# Shaping a nanobody against an NfeD-like domain

The target is an NfeD-like C-terminal domain-containing protein from Actinomycetes, and the sequence here may be one domain of it. Its site consists mostly of strands and loops, combining hydrophobic side chains with several arginines and aspartates.

Target sequence: MNGDSSVVGRVGELVHATRGPDGPGEVRVRIRGGTEIYLAWSEEPLPPGTAVLVVGSRGARTVDVVPWSDLPGAH

Starting nanobody: QGQLVESGGGLVQPGGSLRLSCADAGDSSSYGIMAWYRQAPGKERELVARIFNDGDAEYADFVKGRFTISRDNAKSTLYLQMNSLKPEDTAMYYCARIDVDVKSRRIYWYWGQGTRVTVSA

Structure prediction before any mutation:
């Protein structure tokens, strides 16, 4: 229930790897001068240290993330 | 969708100031990011500053407190106040909006055409 849609659109960094559909990782997200840790699901496995953008919330401090870079690729 | 139009660029002496504006004619995303990027001749486009919907802002290290990003939601306008300008700040400055579509869980980038900033004696 506390999917907290205010976290959607935030950039974060994985502190624990995701395993794609096989399991979540953990993302640290900066929120108004502090940080919060969420369980993070992604379509593909992503290693720790990967910058991600939160694109959805599942509730219970669990979010969906995609890989993020400050400048997208050309295609 | 969404036309971003930058303005406020120009020629300025070192140490001078400029305020860039970006009018966003598109529908604002509740979950999006707005940002300023720049591209100097012969260099890659780089992030200058970004602002989240809650007003939280982040800056590139080279800004060092000289620039301030802000947003006027009532006017759908993004600003970049640039102070203490240096020759190395000479670049084309671009406004960007990054929208998050929570239903599809996709992100979309929108870019303006840019406004030129030249800092020279």
């Amino acid at each position: 229930m506390n999917g907290d849609s205010s976290v959607v659109g935030r950039v974060g960094e994985l502190v624990h790897a995701t395993r794609g559909p096989d399991g979540p990782g953990e993302v640290r997200v900066r929120i108004r001068g502090g940080t919060e840790i969420y369980l993070a699901w992604s379509e593909e496995p992503l290693p720790p240290g990967t910058a991600v953008l939160v694109v959805g919330s599942r509730g219970a401090r669990t979010v969906d993330v995609v890989p993020w870079s400050d400048l997208p690729g050309a295609h | 969708q969404g036309q971003l139009v930058e303005s406020g660029g120009g020629l300025v002496q070192p140490g001078g100031s400029l305020r860039l504006s970006c009018a966003d004619a598109g529908d604002s995303s509740s979950y999006g990011i707005m940002a300023w990027y720049r591209q100097a001749p012969g260099k890659e486009r780089e992030l200058v500053a970004r602002i989240f919907n809650d007003g939280d802002a982040e800056y590139a290290d080279f800004v060092k407190g000289r620039f301030t990003i802000s947003r006027d939601n009532a006017k759908s306008t993004l600003y970049l106040q640039m102070n203490s300008l240096k020759p190395e700040d000479t670049a084309m400055y671009y406004c960007a909006r990054i929208d998050v579509d929570v239903k599809s869980r996709r992100i979309y980038w929108y870019w303006g055409q840019g406004t030129r900033v030249t800092v020279s004696a």

All structures and binding effects here are computed predictions, with no experimental measurement behind them. Numbering is sequential along each chain, and substitutions are always in the binder.

Initially, the binder's CDR2 forms salt bridges: Arg50 with target Asp70, and Asp54, Asp56 and Glu58 with target arginines. CDR3 lies against target Val8, Leu53, Val55, Trp68 and Pro72. Each trial modifies the working design, the best so far, and is compared with it.

## Contacts across the three loops

Q: I hope you don't mind my asking, but does Phe52Met/Val102Trp reduce how well the binder holds onto the target?

A: Yes, the predicted hold is reduced. Binder Phe52 originally rests against target Arg10 and Val11, while binder Val102 grazes target Val8 and Val55. The variant cannot be placed reliably, so contacts cannot show which substitution is responsible.

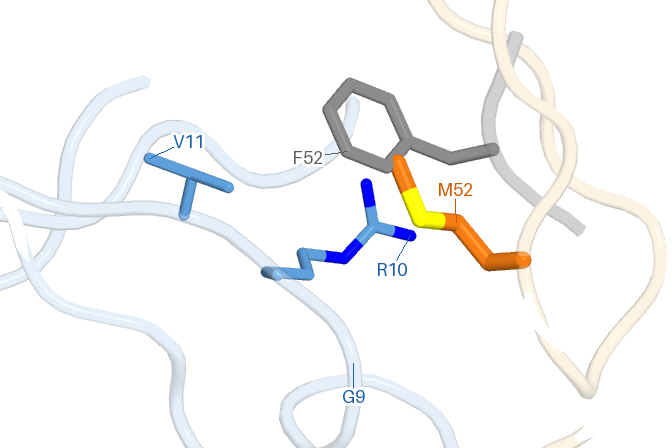
Phe52Met near target Gly9, Arg10 and Val11, with the old side chain gray, the new one orange and target residues blue. Only one of the repeated predictions is pictured each time, with dashes for its possible hydrogen bonds; the text follows the consensus of the predictions, so the two can differ.

Q: Verdict on Arg50Tyr/Asp54Gln/Val100Trp/Trp109Ile?

A: Roughly neutral in the prediction, so the working design stays. The binder shifts, and its positions 50 and 54 lose their salt bridges. In exchange, Tyr50 meets target Val11 and Trp68, and Trp100 covers target Gly9, Leu53 and Val55, hydrogen bonding to the last one's backbone. Binder position 109 trades target Trp68 and Pro72 for Leu71. New packing may offset the lost charge pairs.

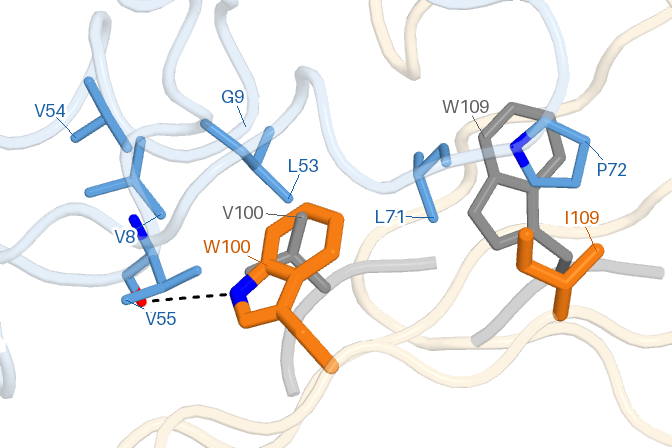
Val100Trp/Trp109Ile near target Gly9, Leu53, Val55, Leu71 and Pro72.

Q: Good or bad for binding: Tyr31Trp?

A: Bad, as modelled. In CDR1, tyrosine touches target Ser5 and Val8, whereas tryptophan finds no lasting contact. The larger ring probably fits this spot poorly.

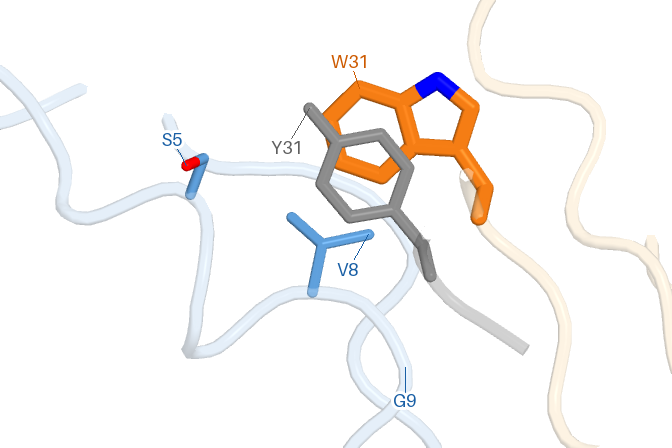
Tyr31Trp near target Ser5, Val8 and Gly9.

## CDR2 and its charged partners

Q: Tell me whether the Arg50Lys variant gains or loses affinity for the target.

A: It gains predicted affinity and becomes the working design. Lysine keeps the salt bridge to target Asp70, and binder Asp56 acquires another, to target Arg30. The slimmer cation may let CDR2 settle closer to its partners.

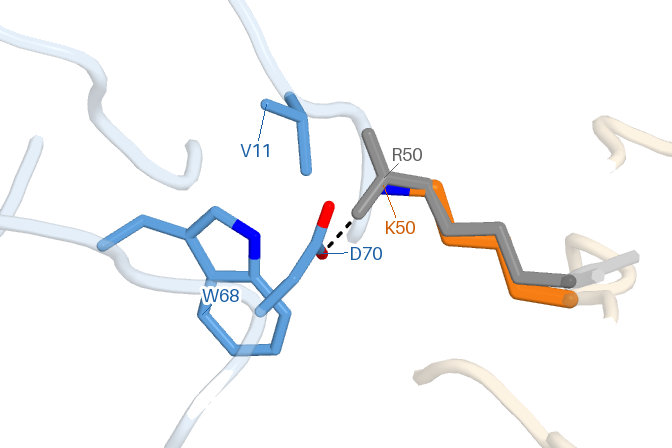
Arg50Lys near target Val11, Trp68 and Asp70.

Q: May I ask whether Asp56Glu reduces the binder's hold?

A: No, the computed hold is essentially unaffected, and binder Asp56 stays. The longer acid still pairs with target Arg10 but no longer with target Arg30, suggesting that this second bridge is dispensable.

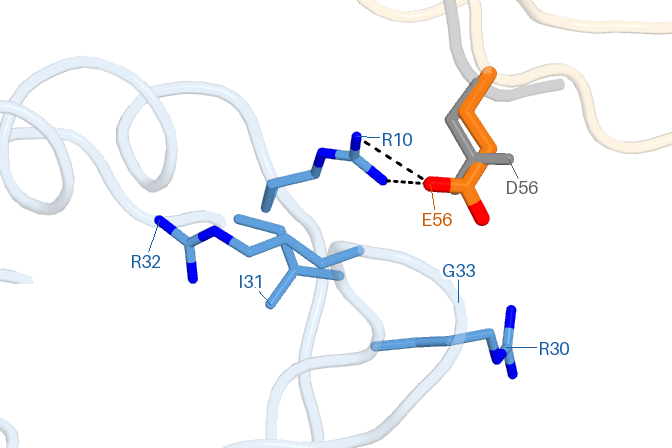
Asp56Glu near target Arg10, Arg30 and Arg32.

## The arginine cluster and neighboring hydrophobic surface

Q: Verdict on Phe52Glu/Asp56Asn/Glu58His/Ile107Leu?

A: Strongly detrimental in the prediction, with no dependable bound arrangement. The binder gives up two acids that paired with target arginines and a ring that lay against target Arg10 and Val11. Its CDR3 side chain facing target Leu53 and Trp68 also changes shape. Lost charge pairing is plausible, but no substitution is isolated.

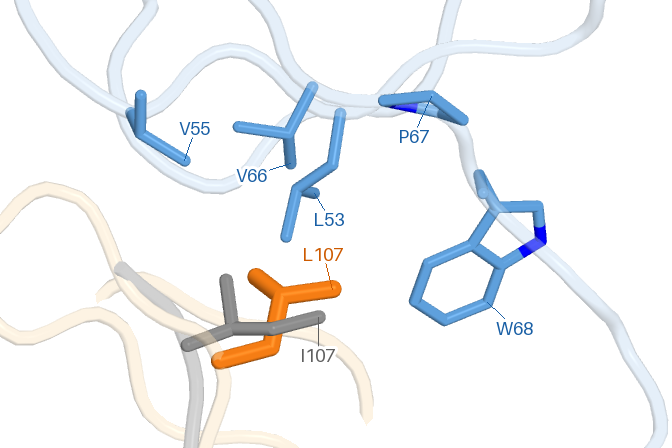
Ile107Leu near target Leu53, Val66 and Trp68.

Q: Good or bad for binding: Asp56Asn/Val100Leu?

A: Very bad, by prediction, and the binder's placement is uncertain. Neutral asparagine cannot form the salt bridges to target Arg10 and Arg30, while leucine enlarges the side chain facing target Val8 and Val55. An earlier combination tolerates tryptophan at binder position 100, so bulk alone is a weak explanation. The missing charge is suspect, though unproven.

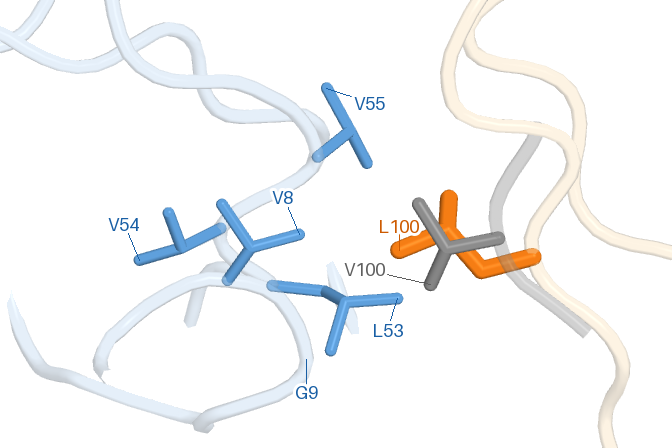
Val100Leu near target Val8, Leu53 and Val55.

Q: Tell me whether Tyr31Val/Val102Gly gains or loses affinity.

A: It loses predicted affinity. Binder position 31 moves from target Val8 to Val55, and glycine gives up position 102's light contact with both. Other contacts rearrange too. Reduced coverage of target Val8 may contribute, through either substitution.

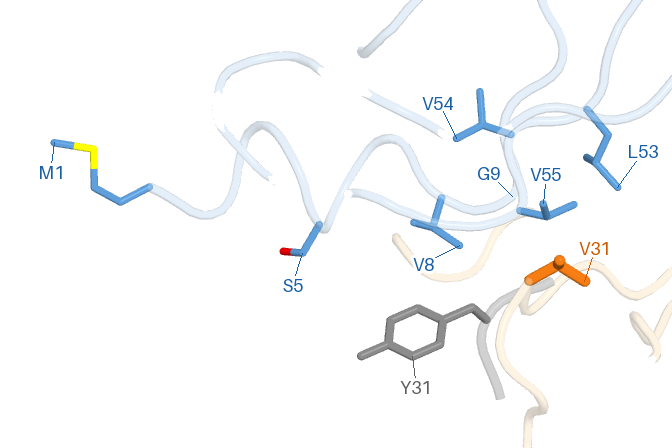
Tyr31Val near target Ser5, Val8 and Val55.

Q: If I may ask, does Asp54Tyr weaken the hold on the target?

A: Yes, the modelled hold weakens. Tyrosine leans against target Arg10 where aspartate formed a salt bridge, and binder Asp56 loses its bridge to target Arg30. Here, packing appears an inadequate replacement for charge pairing.

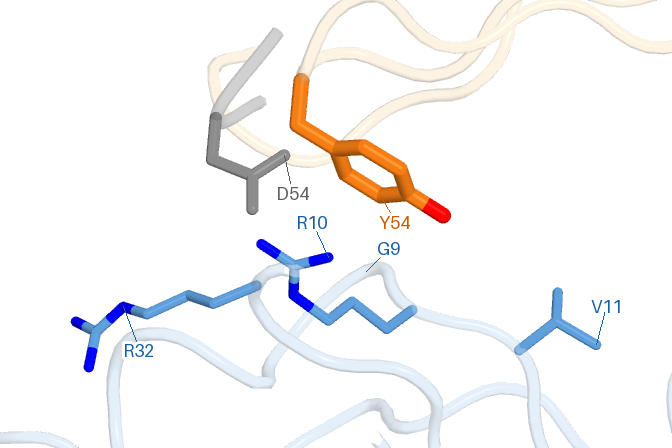
Asp54Tyr near target Arg10 and Arg32.

Q: Verdict on Lys50Ser/Asp54Leu/Asp56Lys/Val100Ile?

A: Highly detrimental to predicted binding, and no trustworthy complex emerges. Three binder side chains that formed salt bridges are replaced, and position 100 grows slightly. The new lysine puts positive charge where an acid faced target Arg10 and Arg30, so repulsion may compound the losses.

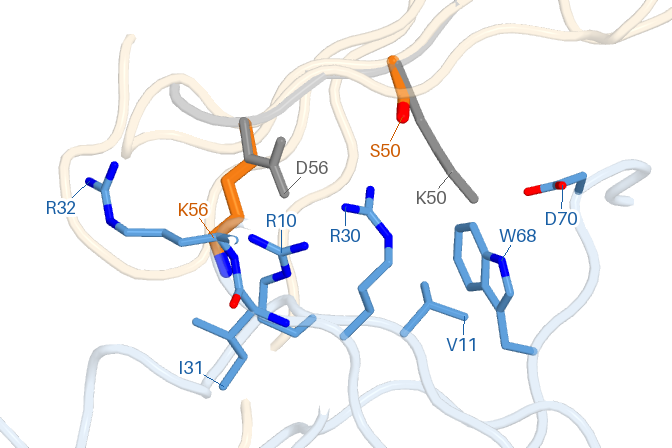
Lys50Ser/Asp56Lys, overlaid on the earlier design's pose, near target Arg10, Arg30 and Asp70.

Q: Good or bad for binding: Glu58Trp/Val100Trp/Arg105Asp/Trp109Leu?

A: Very bad, as computed, with no reliable structure to inspect. The binder loses an acid paired with target Arg30 and a ring against target Trp68 and Pro72, while adding bulk at position 100. Its position 105 turns negative, which could repel its former partner, target Asp64. Any of these might contribute.

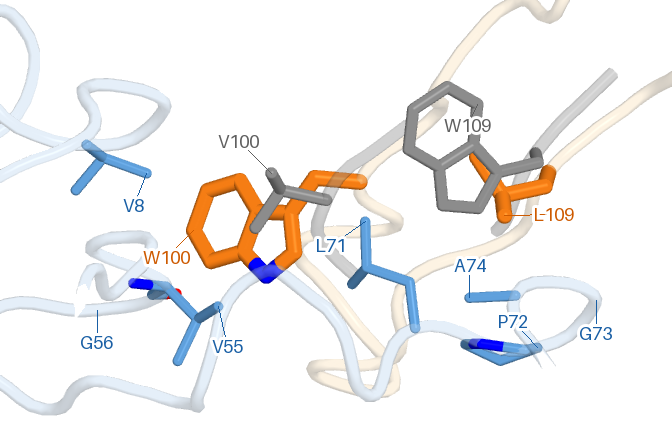
Val100Trp/Trp109Leu near target Val8, Val55, Leu71 and Pro72.

Q: Tell me whether Lys50Arg/Asp56Ser gains or loses affinity.

A: It is predicted to lose affinity. Arginine still pairs with target Asp70, but serine offers only a hydrogen bond to target Arg10 in place of aspartate's salt bridges. Undoing the favorable Arg50Lys could itself explain the decline, so serine's cost is unclear.

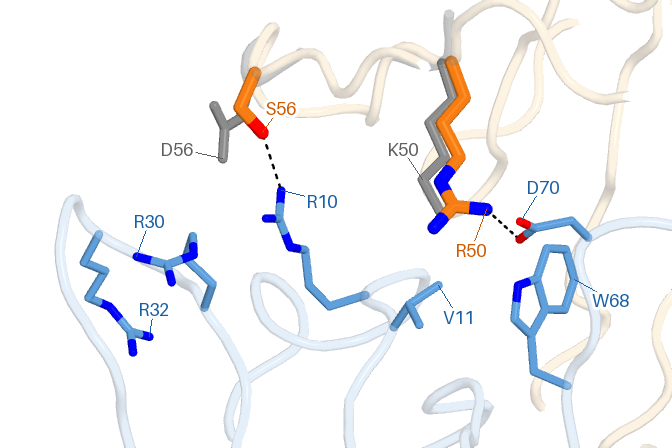
Lys50Arg/Asp56Ser near target Arg10, Arg30 and Asp70.

## CDR3 and the surrounding contacts

Q: Might I ask whether Phe52Leu/Ile107Tyr reduces the hold?

A: No, the expected hold is about the same, and neither substitution is kept. Binder Leu52 loses the ring's contacts with target Arg10 and Val11. Binder Tyr107 retains target Leu53 and Trp68 and also reaches Val66. A loss and a gain may cancel.

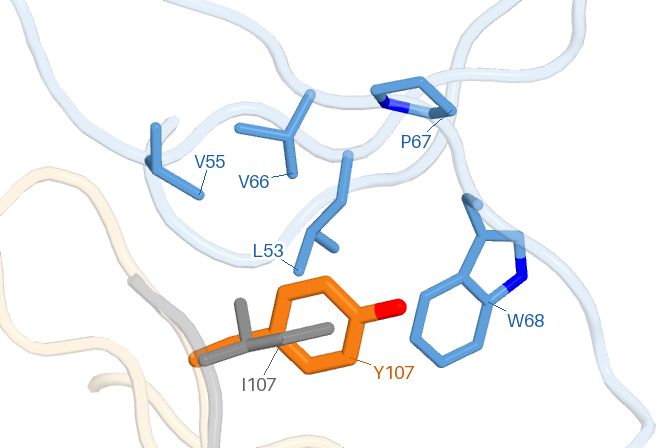
Ile107Tyr near target Leu53, Val66 and Trp68.

Q: Verdict on Asp56Glu/Ile107Tyr?

A: Beneficial in the prediction, and both enter the working design. Tyrosine again spans target Leu53, Val66 and Trp68, now with binder Phe52 intact. Glutamate lets go of target Arg30, keeps target Arg10 and hydrogen bonds to the backbone of target Gly33. Since Asp56Glu alone is neutral, the broader ring probably drives the gain, although the two may cooperate.

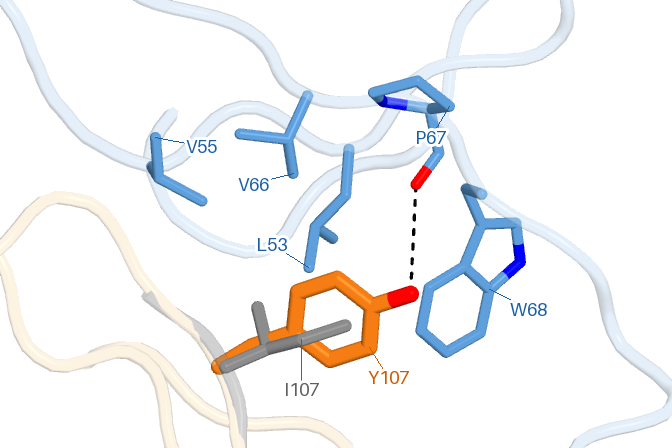
Ile107Tyr beside target Leu53, Val55, Val66 and Trp68.

Q: Good or bad for binding: Tyr31Lys/Phe52Tyr/Val102Thr/Arg105Lys?

A: Good, as modelled, and all four are carried forward. Binder Lys31 keeps contact with target Val8, though not Ser5, and binder Thr102 settles against that same valine. Binder Tyr52 touches target Gly9 as well as Arg10. Binder Lys105 preserves the bridge to target Asp64, still near the like-charged target Arg58. Binder Val100 also reaches target Leu53. Several small packing gains may add up, but none can be credited separately.

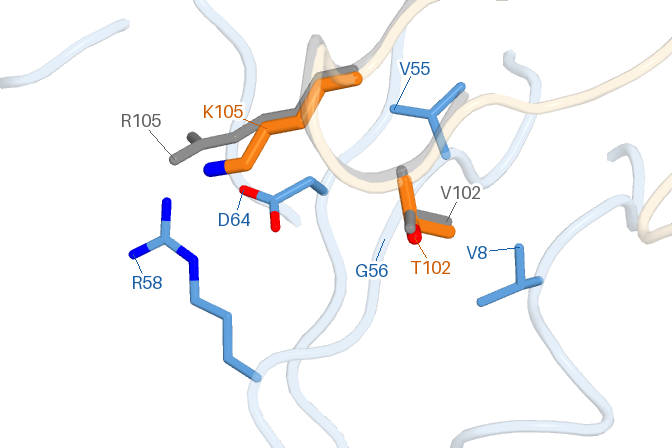
Val102Thr/Arg105Lys near target Val8, Val55, Arg58 and Asp64.

Q: Tell me whether Lys31Glu/Lys50Arg/Ser104Thr/Tyr107Val gains or loses affinity.

A: It loses a great deal of predicted affinity. Binder Glu31 leaves target Val8, and binder Val107 reaches only target Leu53, abandoning Val66 and Trp68. Binder position 50 returns to the less favored arginine, which keeps its bridge and touches target Val11. Binder position 104 has no stable contact either way. Lost packing probably contributes.

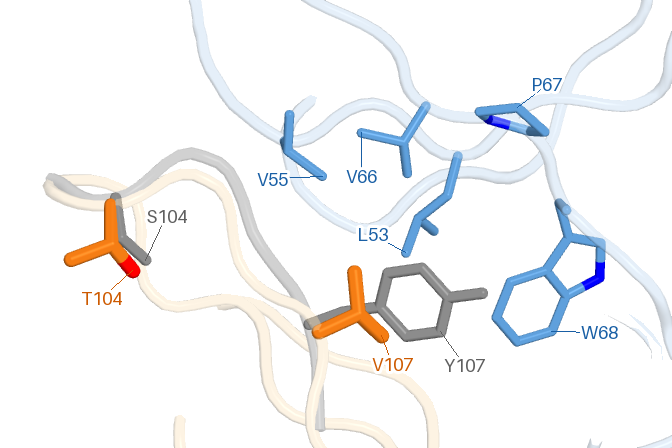
Ser104Thr/Tyr107Val near target Leu53, Val66 and Trp68.

## The whole interface

The best design carries Tyr31Lys/Arg50Lys/Phe52Tyr/Asp56Glu/Val102Thr/Arg105Lys/Ile107Tyr. It is predicted to be far better than the start, with moderate confidence in its modelled interface.

Final sequence: QGQLVESGGGLVQPGGSLRLSCADAGDSSSKGIMAWYRQAPGKERELVAKIYNDGEAEYADFVKGRFTISRDNAKSTLYLQMNSLKPEDTAMYYCARIDVDTKSKRYYWYWGQGTRVTVSA

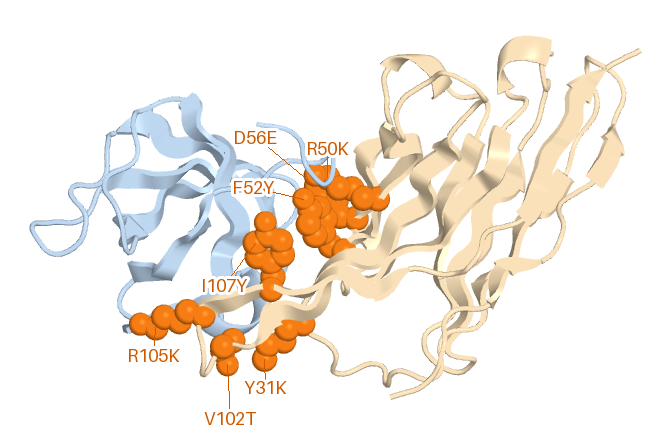
The final complex, with the target pale blue, the binder pale orange and side chains that differ from the start as orange spheres.

The predictions favor matched charges: acids at binder positions 54, 56 and 58 facing target Arg10 and Arg30, lysine at binder position 50 facing target Asp70, and a cation at binder position 105 facing target Asp64.

They also favor broad packing. On the binder, this means an aromatic ring at 52 against target Arg10, tyrosine at 107 across target Leu53, Val66 and Trp68, and side chains at 31 and 102 that reach target Val8. Binder Ile98, Val100 and Trp109 supply further hydrophobic contact, and framework Tyr37 hydrogen bonds to the backbone of target Asp70.

Although much of the evidence comes from combined substitutions, the predictions argue against removing or reversing the paired charges without compensating contacts, placing tryptophan at binder position 31, or shrinking binder position 107.